Mutating a minibinder against an SMI1 / KNR4 family protein

The target was an SMI1 / KNR4 family (SUKH-1) protein from Bacteroidota.

Target sequence: MVADKLKMQLLEYNIPQQDIDALDRFLPRDGFQFLSEEEFDGMMVFISQYEDDFGHIIPLLTDDNSNFICINGGPENHGYICYLSHDEINLNPLFKSARHLIDAVNSHQEAWDITELPPSVFDFTDLPF

Starting binder: MKLTPEQRRELKREFFFEMYGQVASGVVTVNGKEYSVKGLTARQAWALFDRLFEELVKENYDQ

The two are predicted to dock like this:
């Protein structure tokens, strides 16, 4: 279930309700966990400090290595999903929506993080991993 | 003592959470030492945090 802070941020950026509903129904697992409220607050501070690098992304999920699956709230690539990695900042989009992300993750329970998903599930080909 | 993979993941998550909260001040503190993040890019700040985490583990667990 999506925490109130994340939901309000998604609504403020006009993320479609259908995407918010898909996130709200998602059952988290290892590799695809929602951030706690403290983690979300801290990560939003970090993102805002480096806005030139990150633009207006919103962190949705985190993995076991403290990388992040984010949704773009800005006008360019709005609503697209990207991956924020410690190793390289490359925000090339992965999915056109949170719905596509959730469908892919739910269809591949064997994947322990987003980099283990088969390339065929992504909506884009120029992947950052 | 050595950390299990699960313990290491949890420690890393907690460590990076603390680093993110401090970045706006321009300085992060690890084991009482201050490290400047002023003028760093996001990639450089993260690389610093990764290095500091590895040193933390080495000093306190991988003996």
């Amino acid at each position: 279930m999506v925490a109130d802070k994340l939901k309000m941020q998604l609504l403020e950026y006009n993320i479609p309700q259908q995407d918010i509903d898909a996130l709200d129904r998602f059952l988290p697992r290892d590799g695809f966990q929602f951030l706690s409220e403290e983690e979300f607050d801290g990560m939003m501070v970090f993102i805002s400090q480096y806005e030139d690098d990150f633009g207006h992304i919103i962190p949705l999920l985190t993995d076991d290595n403290s990388n992040f699956i984010c949704i773009n709230g800005g006008p360019e690539n709005h609503g697209y999903i990207c991956y924020l990695s410690h190793d390289e900042i490359n925000l090339n989009p992965l999915f056109k929506s949170a719905r596509h992300l959730i469908d892919a993750v739910n269809s591949h329970q064997e994947a322990w993080d987003i980099t283990e998903l088969p390339p065929s599930v992504f909506d884009f080909t120029d992947l950052p991993f | 003592m050595k950390l299990t993979p699960e313990q290491r993941r949890e420690l890393k998550r907690e460590f990076f959470f603390e680093m993110y909260g401090q970045v706006a001040s321009g300085v992060v503190t690890v084991n009482g030492k201050e490290y400047s993040v002023k003028g760093l890019t996001a990639r450089q700040a993260w690389a610093l945090f990764d290095r500091l985490f590895e040193e933390l583990v080495k000093e306190n667990y991988d003996q």

Every structure and outcome here was predicted by computation, with nothing measured in a lab.

Round 1 made R9→Y in the binder's first helix and scored level with the starting baseline. Arginine had formed a salt bridge with target D64. Tyrosine still lay against D64 and hydrogen-bonded to the target backbone at D63, D64 and N65, while binder W46 gained target I89. The new contacts may have offset the lost charge pair.

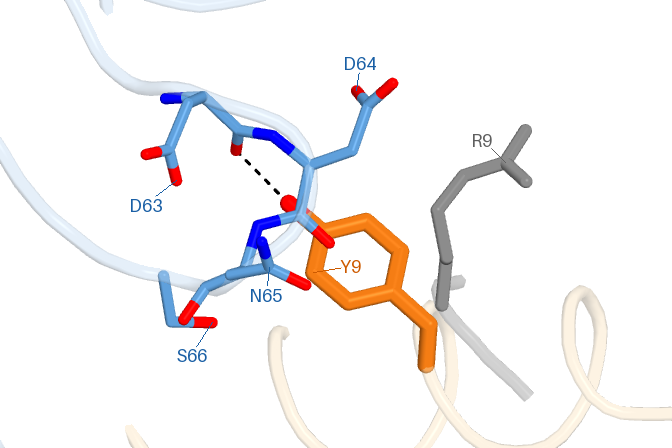
R9→Y beside target D63, D64, N65 and S66, with the old side chain gray, the new one orange and target residues blue. These views use one predicted model apiece and draw its polar contacts as dashes; only those that persist from model to model count as bonds in the text.

Round 2 combined R9→A, R43→S and D50→E, and the score hardly moved. Alanine gave up the salt bridge to target D64, while the other two positions, on helix 2, remained marginal contacts. Binder W46 picked up target F54 and I89. That salt bridge therefore looked dispensable, at least in this combination.

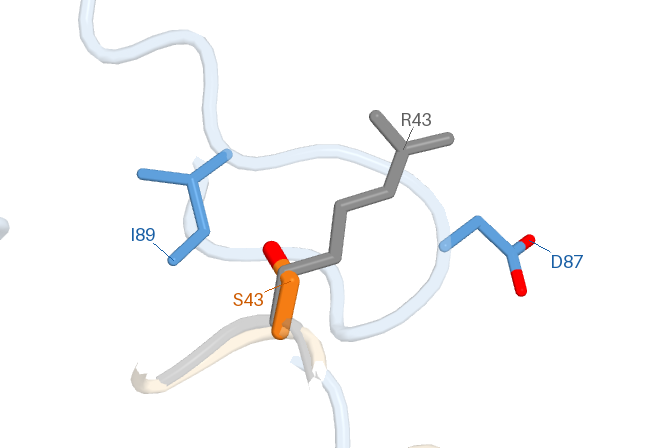
R43→S near target D87 and I89.

W46→Q, in round 3, was inferior by the score. The tryptophan had reached from helix 2 to target F46, L84, S85 and H86, and without it the binder could not be placed reliably. Glutamine probably offered too little nonpolar surface to cover that patch.

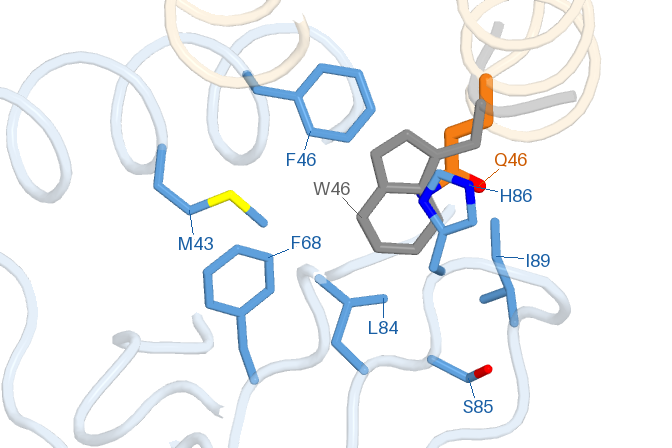
W46→Q among target residues including F46, L84, S85 and H86.

Round 4 tried R9→K, which was superior by the score and became the baseline. Lysine stayed against target D64 without the salt bridge, which binder R13 now supplied, and binder K12 hydrogen-bonded to target N65. Binder W46 traded target S85 for F54, and binder F16 left target H86. The benefit may have come from this rearrangement among the neighbors.

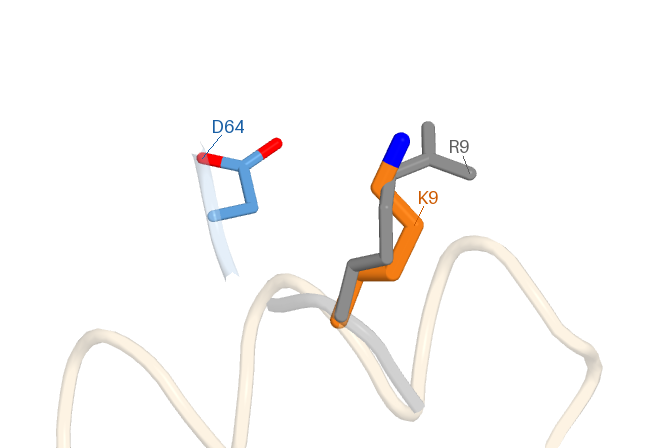
R9→K next to target D64.

In round 5, L40→K with A45→E proved far inferior by the score, and no dependable bound arrangement emerged. Binder L40, in a loop, had only grazed target Y50, and A45, on helix 2, had just reached target F46 and Y50. A charge beside those aromatic rings could be costly, but this round could not separate the two mutations.

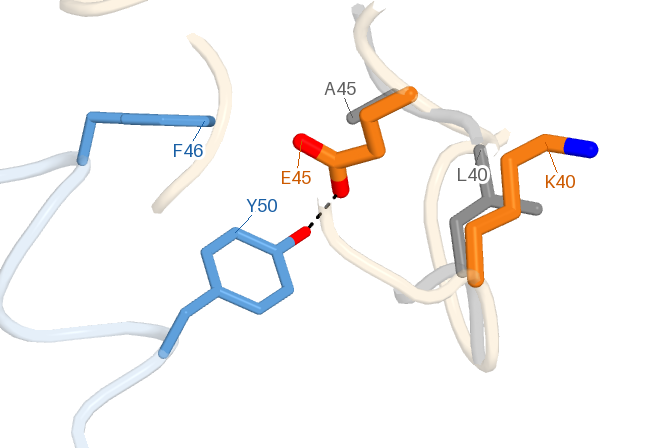
A45→E and L40→K near target F46 and Y50.

Round 6 introduced A42→I, which scored far inferior to the baseline. This helix 2 alanine had nestled against target Y50, D53 and F54, with a backbone hydrogen bond to D53. With isoleucine, the binder's placement became uncertain, suggesting that a branched side chain did not fit where the backbone approached so closely.

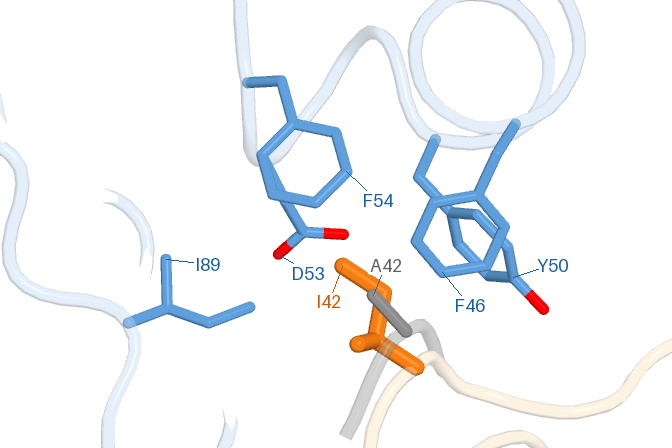
A42→I with target Y50, D53, F54 and their neighbors.

A42→N followed in round 7 and was also far inferior by the score, again without a reliable complex. Since a polar and a nonpolar replacement both failed, size seemed the likeliest constraint in the niche at target Y50, D53 and F54.

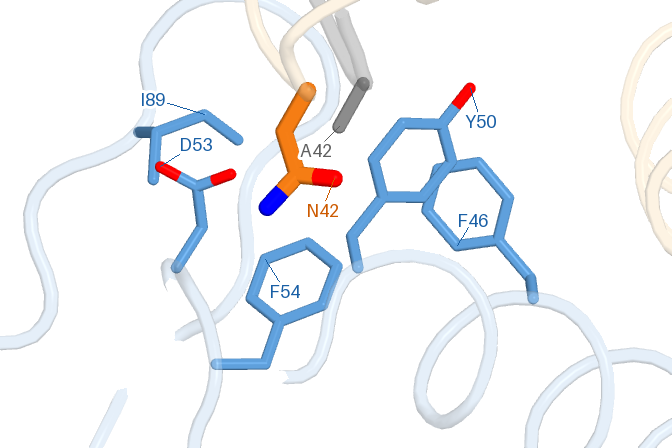
A42→N with target Y50, D53, F54 and their neighbors.

Round 8 put G21→T into helix 1, and the score rated it inferior. Glycine had skimmed target G42 and V45, whereas threonine skimmed only G42. The neighbors shifted too: binder F16 moved from target S66 to H86, binder F17 exchanged target L35 for E38, and binder K12 lost its hydrogen bond to target N65, although binder W46 regained target S85. Threonine may have nudged the helix into a less favorable position.

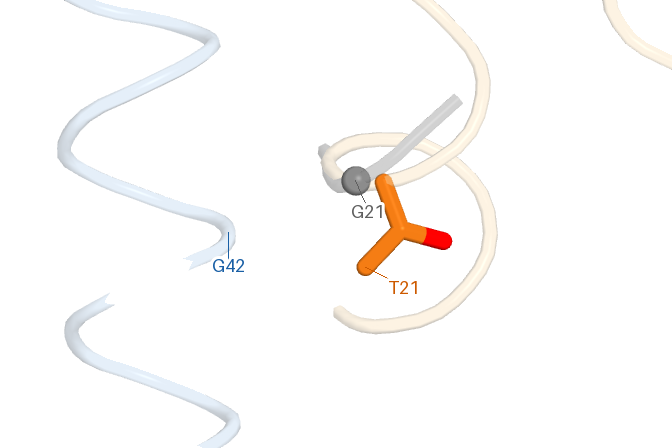
G21→T opposite target G42.

Round 9 brought together F16→L, F17→N and L40→K. The trio was superior by the score and was carried forward. On helix 1, L16 met target H86 instead of S66, and N17 kept target E39 while giving up L35 and F68. Binder K40, like the leucine, only brushed target Y50. Binder D50 gained target H86, binder Y20 lost target F68, and the bond from binder K12 to target N65 disappeared. A small polar residue may have suited the acidic E39 better than phenylalanine, though no single mutation could be credited. The tolerance of K40 here made A45→E the stronger suspect in round 5.

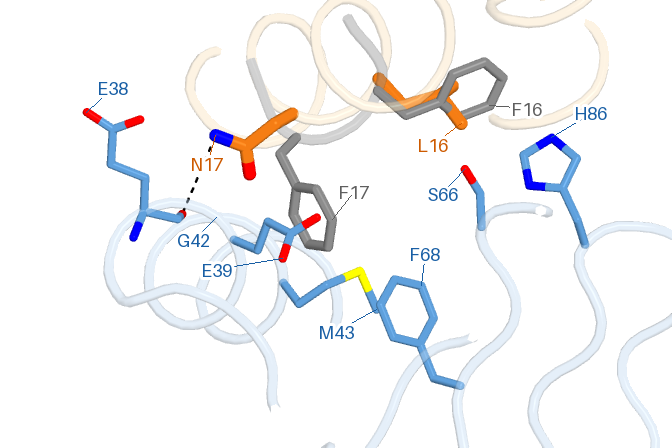
F17→N and F16→L with target residues including E39, S66, F68 and H86.

N17→H and F49→W, paired in round 10, were far inferior by the score. Histidine left target E39 to rest against E38 and hydrogen-bond with it. On helix 2, W49 pressed on target F46, which the phenylalanine had scarcely reached, and binder W46 gained a hydrogen bond to target H86. However, binder A45 came away from target Y50, and binder D50 from target H86. The larger ring may have displaced helix 2, but either mutation could have been responsible.

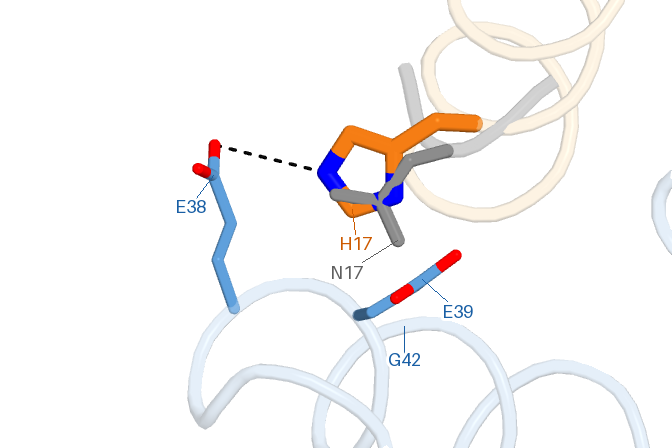
N17→H beside target E38, E39 and G42.

Round 11 tested R43→K alone and tied with the baseline, so it was not kept. Arginine had lightly touched target E88 and I89, and lysine touched only I89. Preserving the charge at this peripheral position apparently changed little.

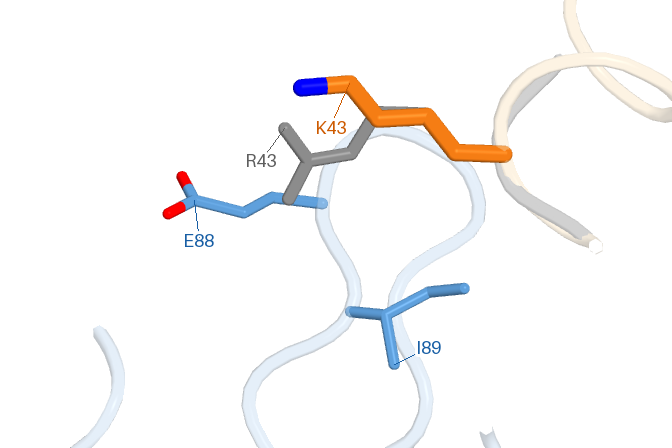
R43→K near target E88 and I89.

Round 12 restored two starting residues through K9→R and K40→L, with essentially no change in score. Binder position 9 moved from target N65, where the lysine had come to sit, to D64. Position 40 still grazed target Y50, and binder D50 lost target H86. Both lysines stayed in the baseline, though the earlier advantage of K9 may have depended on its surroundings.

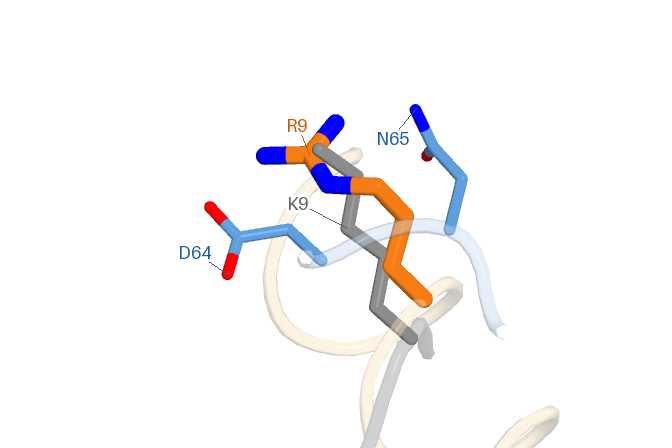
K9→R next to target D64 and N65.

With Q63→N in round 13, the design was neither superior nor inferior by the score. Neither amide made a lasting target contact from the binder's C-terminus, and Q63 remained.

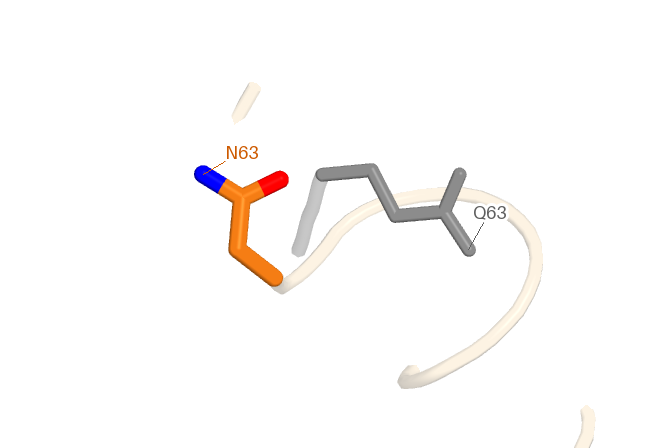
Q63→N with the old binder laid onto the new pose and no target residue close enough to draw.

Round 14 paired K9→H with T41→E and came out far inferior by the score, with no trustworthy placement of the binder. K9 had rested on target N65, and the binder's loop residue T41 had brushed target Y50 and D53. Glutamate could have been repelled by D53, and position 9 had already accepted quite different residues, but histidine was not ruled out.

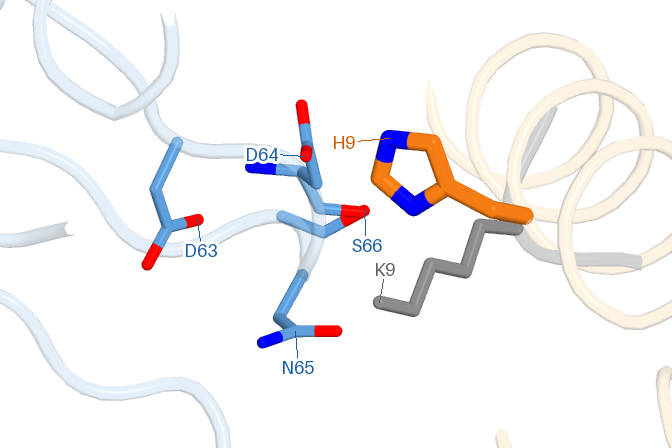
K9→H laid onto the earlier design's pose, beside target D63, D64, N65 and S66.

In round 15, E10→A together with R43→K was superior by the score, and both entered the baseline. Position 10, on helix 1, had no stable target contact before or after, and K43 only skimmed target I89. Because R43→K alone had been neutral, the gain pointed to E10→A, by itself or through the pairing. The contacts did not explain it. Alanine's helix preference, or less negative charge near an acidic target, might have contributed.

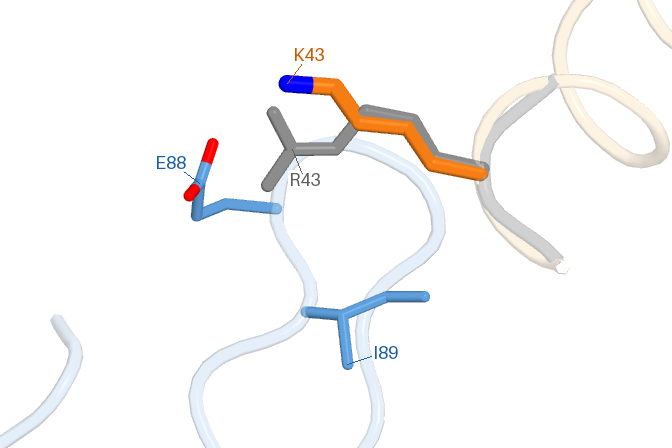
R43→K alongside target E88 and I89.

Round 16 made G21→P, which the score rated superior, and it was kept. Glycine had no persistent target contact in this baseline, whereas proline lightly met target G42 and V45. Binder F49 settled against target F46, and binder W46 lost target F54. Proline usually disrupts helices, but here its restricted backbone may have favored a useful local shape. Added bulk alone was an unlikely explanation, given the earlier result with threonine.

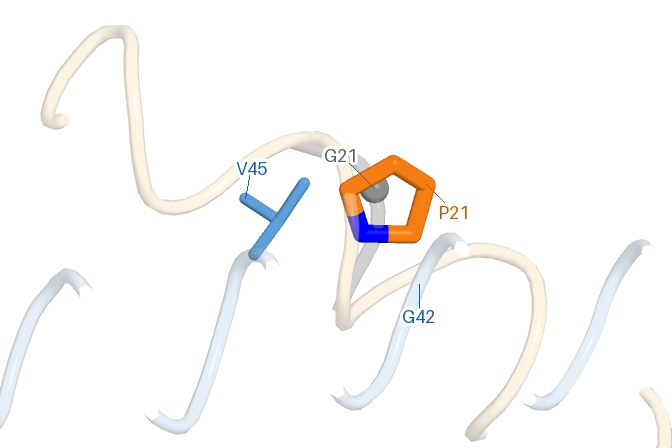
G21→P opposite target G42 and V45.

That design was the best overall, far superior to the start by the score and with a confidently predicted interface. It carried R9→K, E10→A, F16→L, F17→N, G21→P, L40→K and R43→K.

Final binder: MKLTPEQRKALKREFLNEMYPQVASGVVTVNGKEYSVKGKTAKQAWALFDRLFEELVKENYDQ

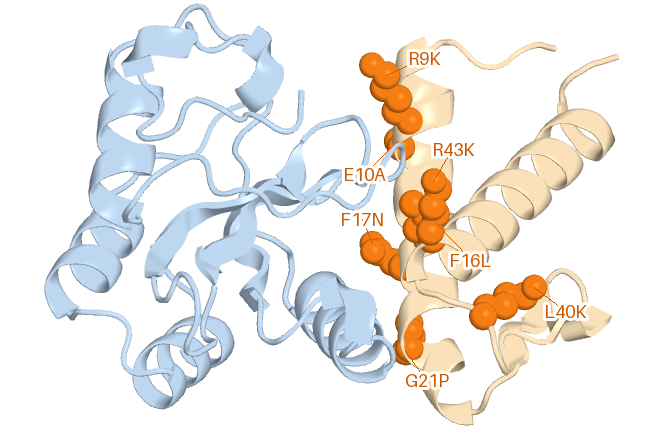
The final complex, with the target pale blue, the binder pale orange and side chains that differ from the start as orange spheres.

Overall, the predictions favored nonpolar coverage around target F46 and Y50, supplied by binder Y20 and V23 on helix 1 and A42, A45, W46 and F49 on helix 2. The clearest preferences were a tiny side chain at binder position 42, with its backbone bonded to target D53, and a large aromatic at position 46, spanning target F46, L84, S85, H86 and I89. Binder Y20 and V23 were never varied, so their importance rested on contacts alone.

Around that core, the favored design placed binder K9 at target D64, R13 and N17 at target E39, and L16 at target H86, which also hydrogen-bonded with binder W46 and D50. The predictions also favored proline at binder position 21 and, alongside K43, alanine at 10. They argued against enlarging position 42, glutamine at 46 and threonine at 21. Less certainly, because these came in pairs, they disfavored glutamate at 41 or 45 and the combination of H17 with W49.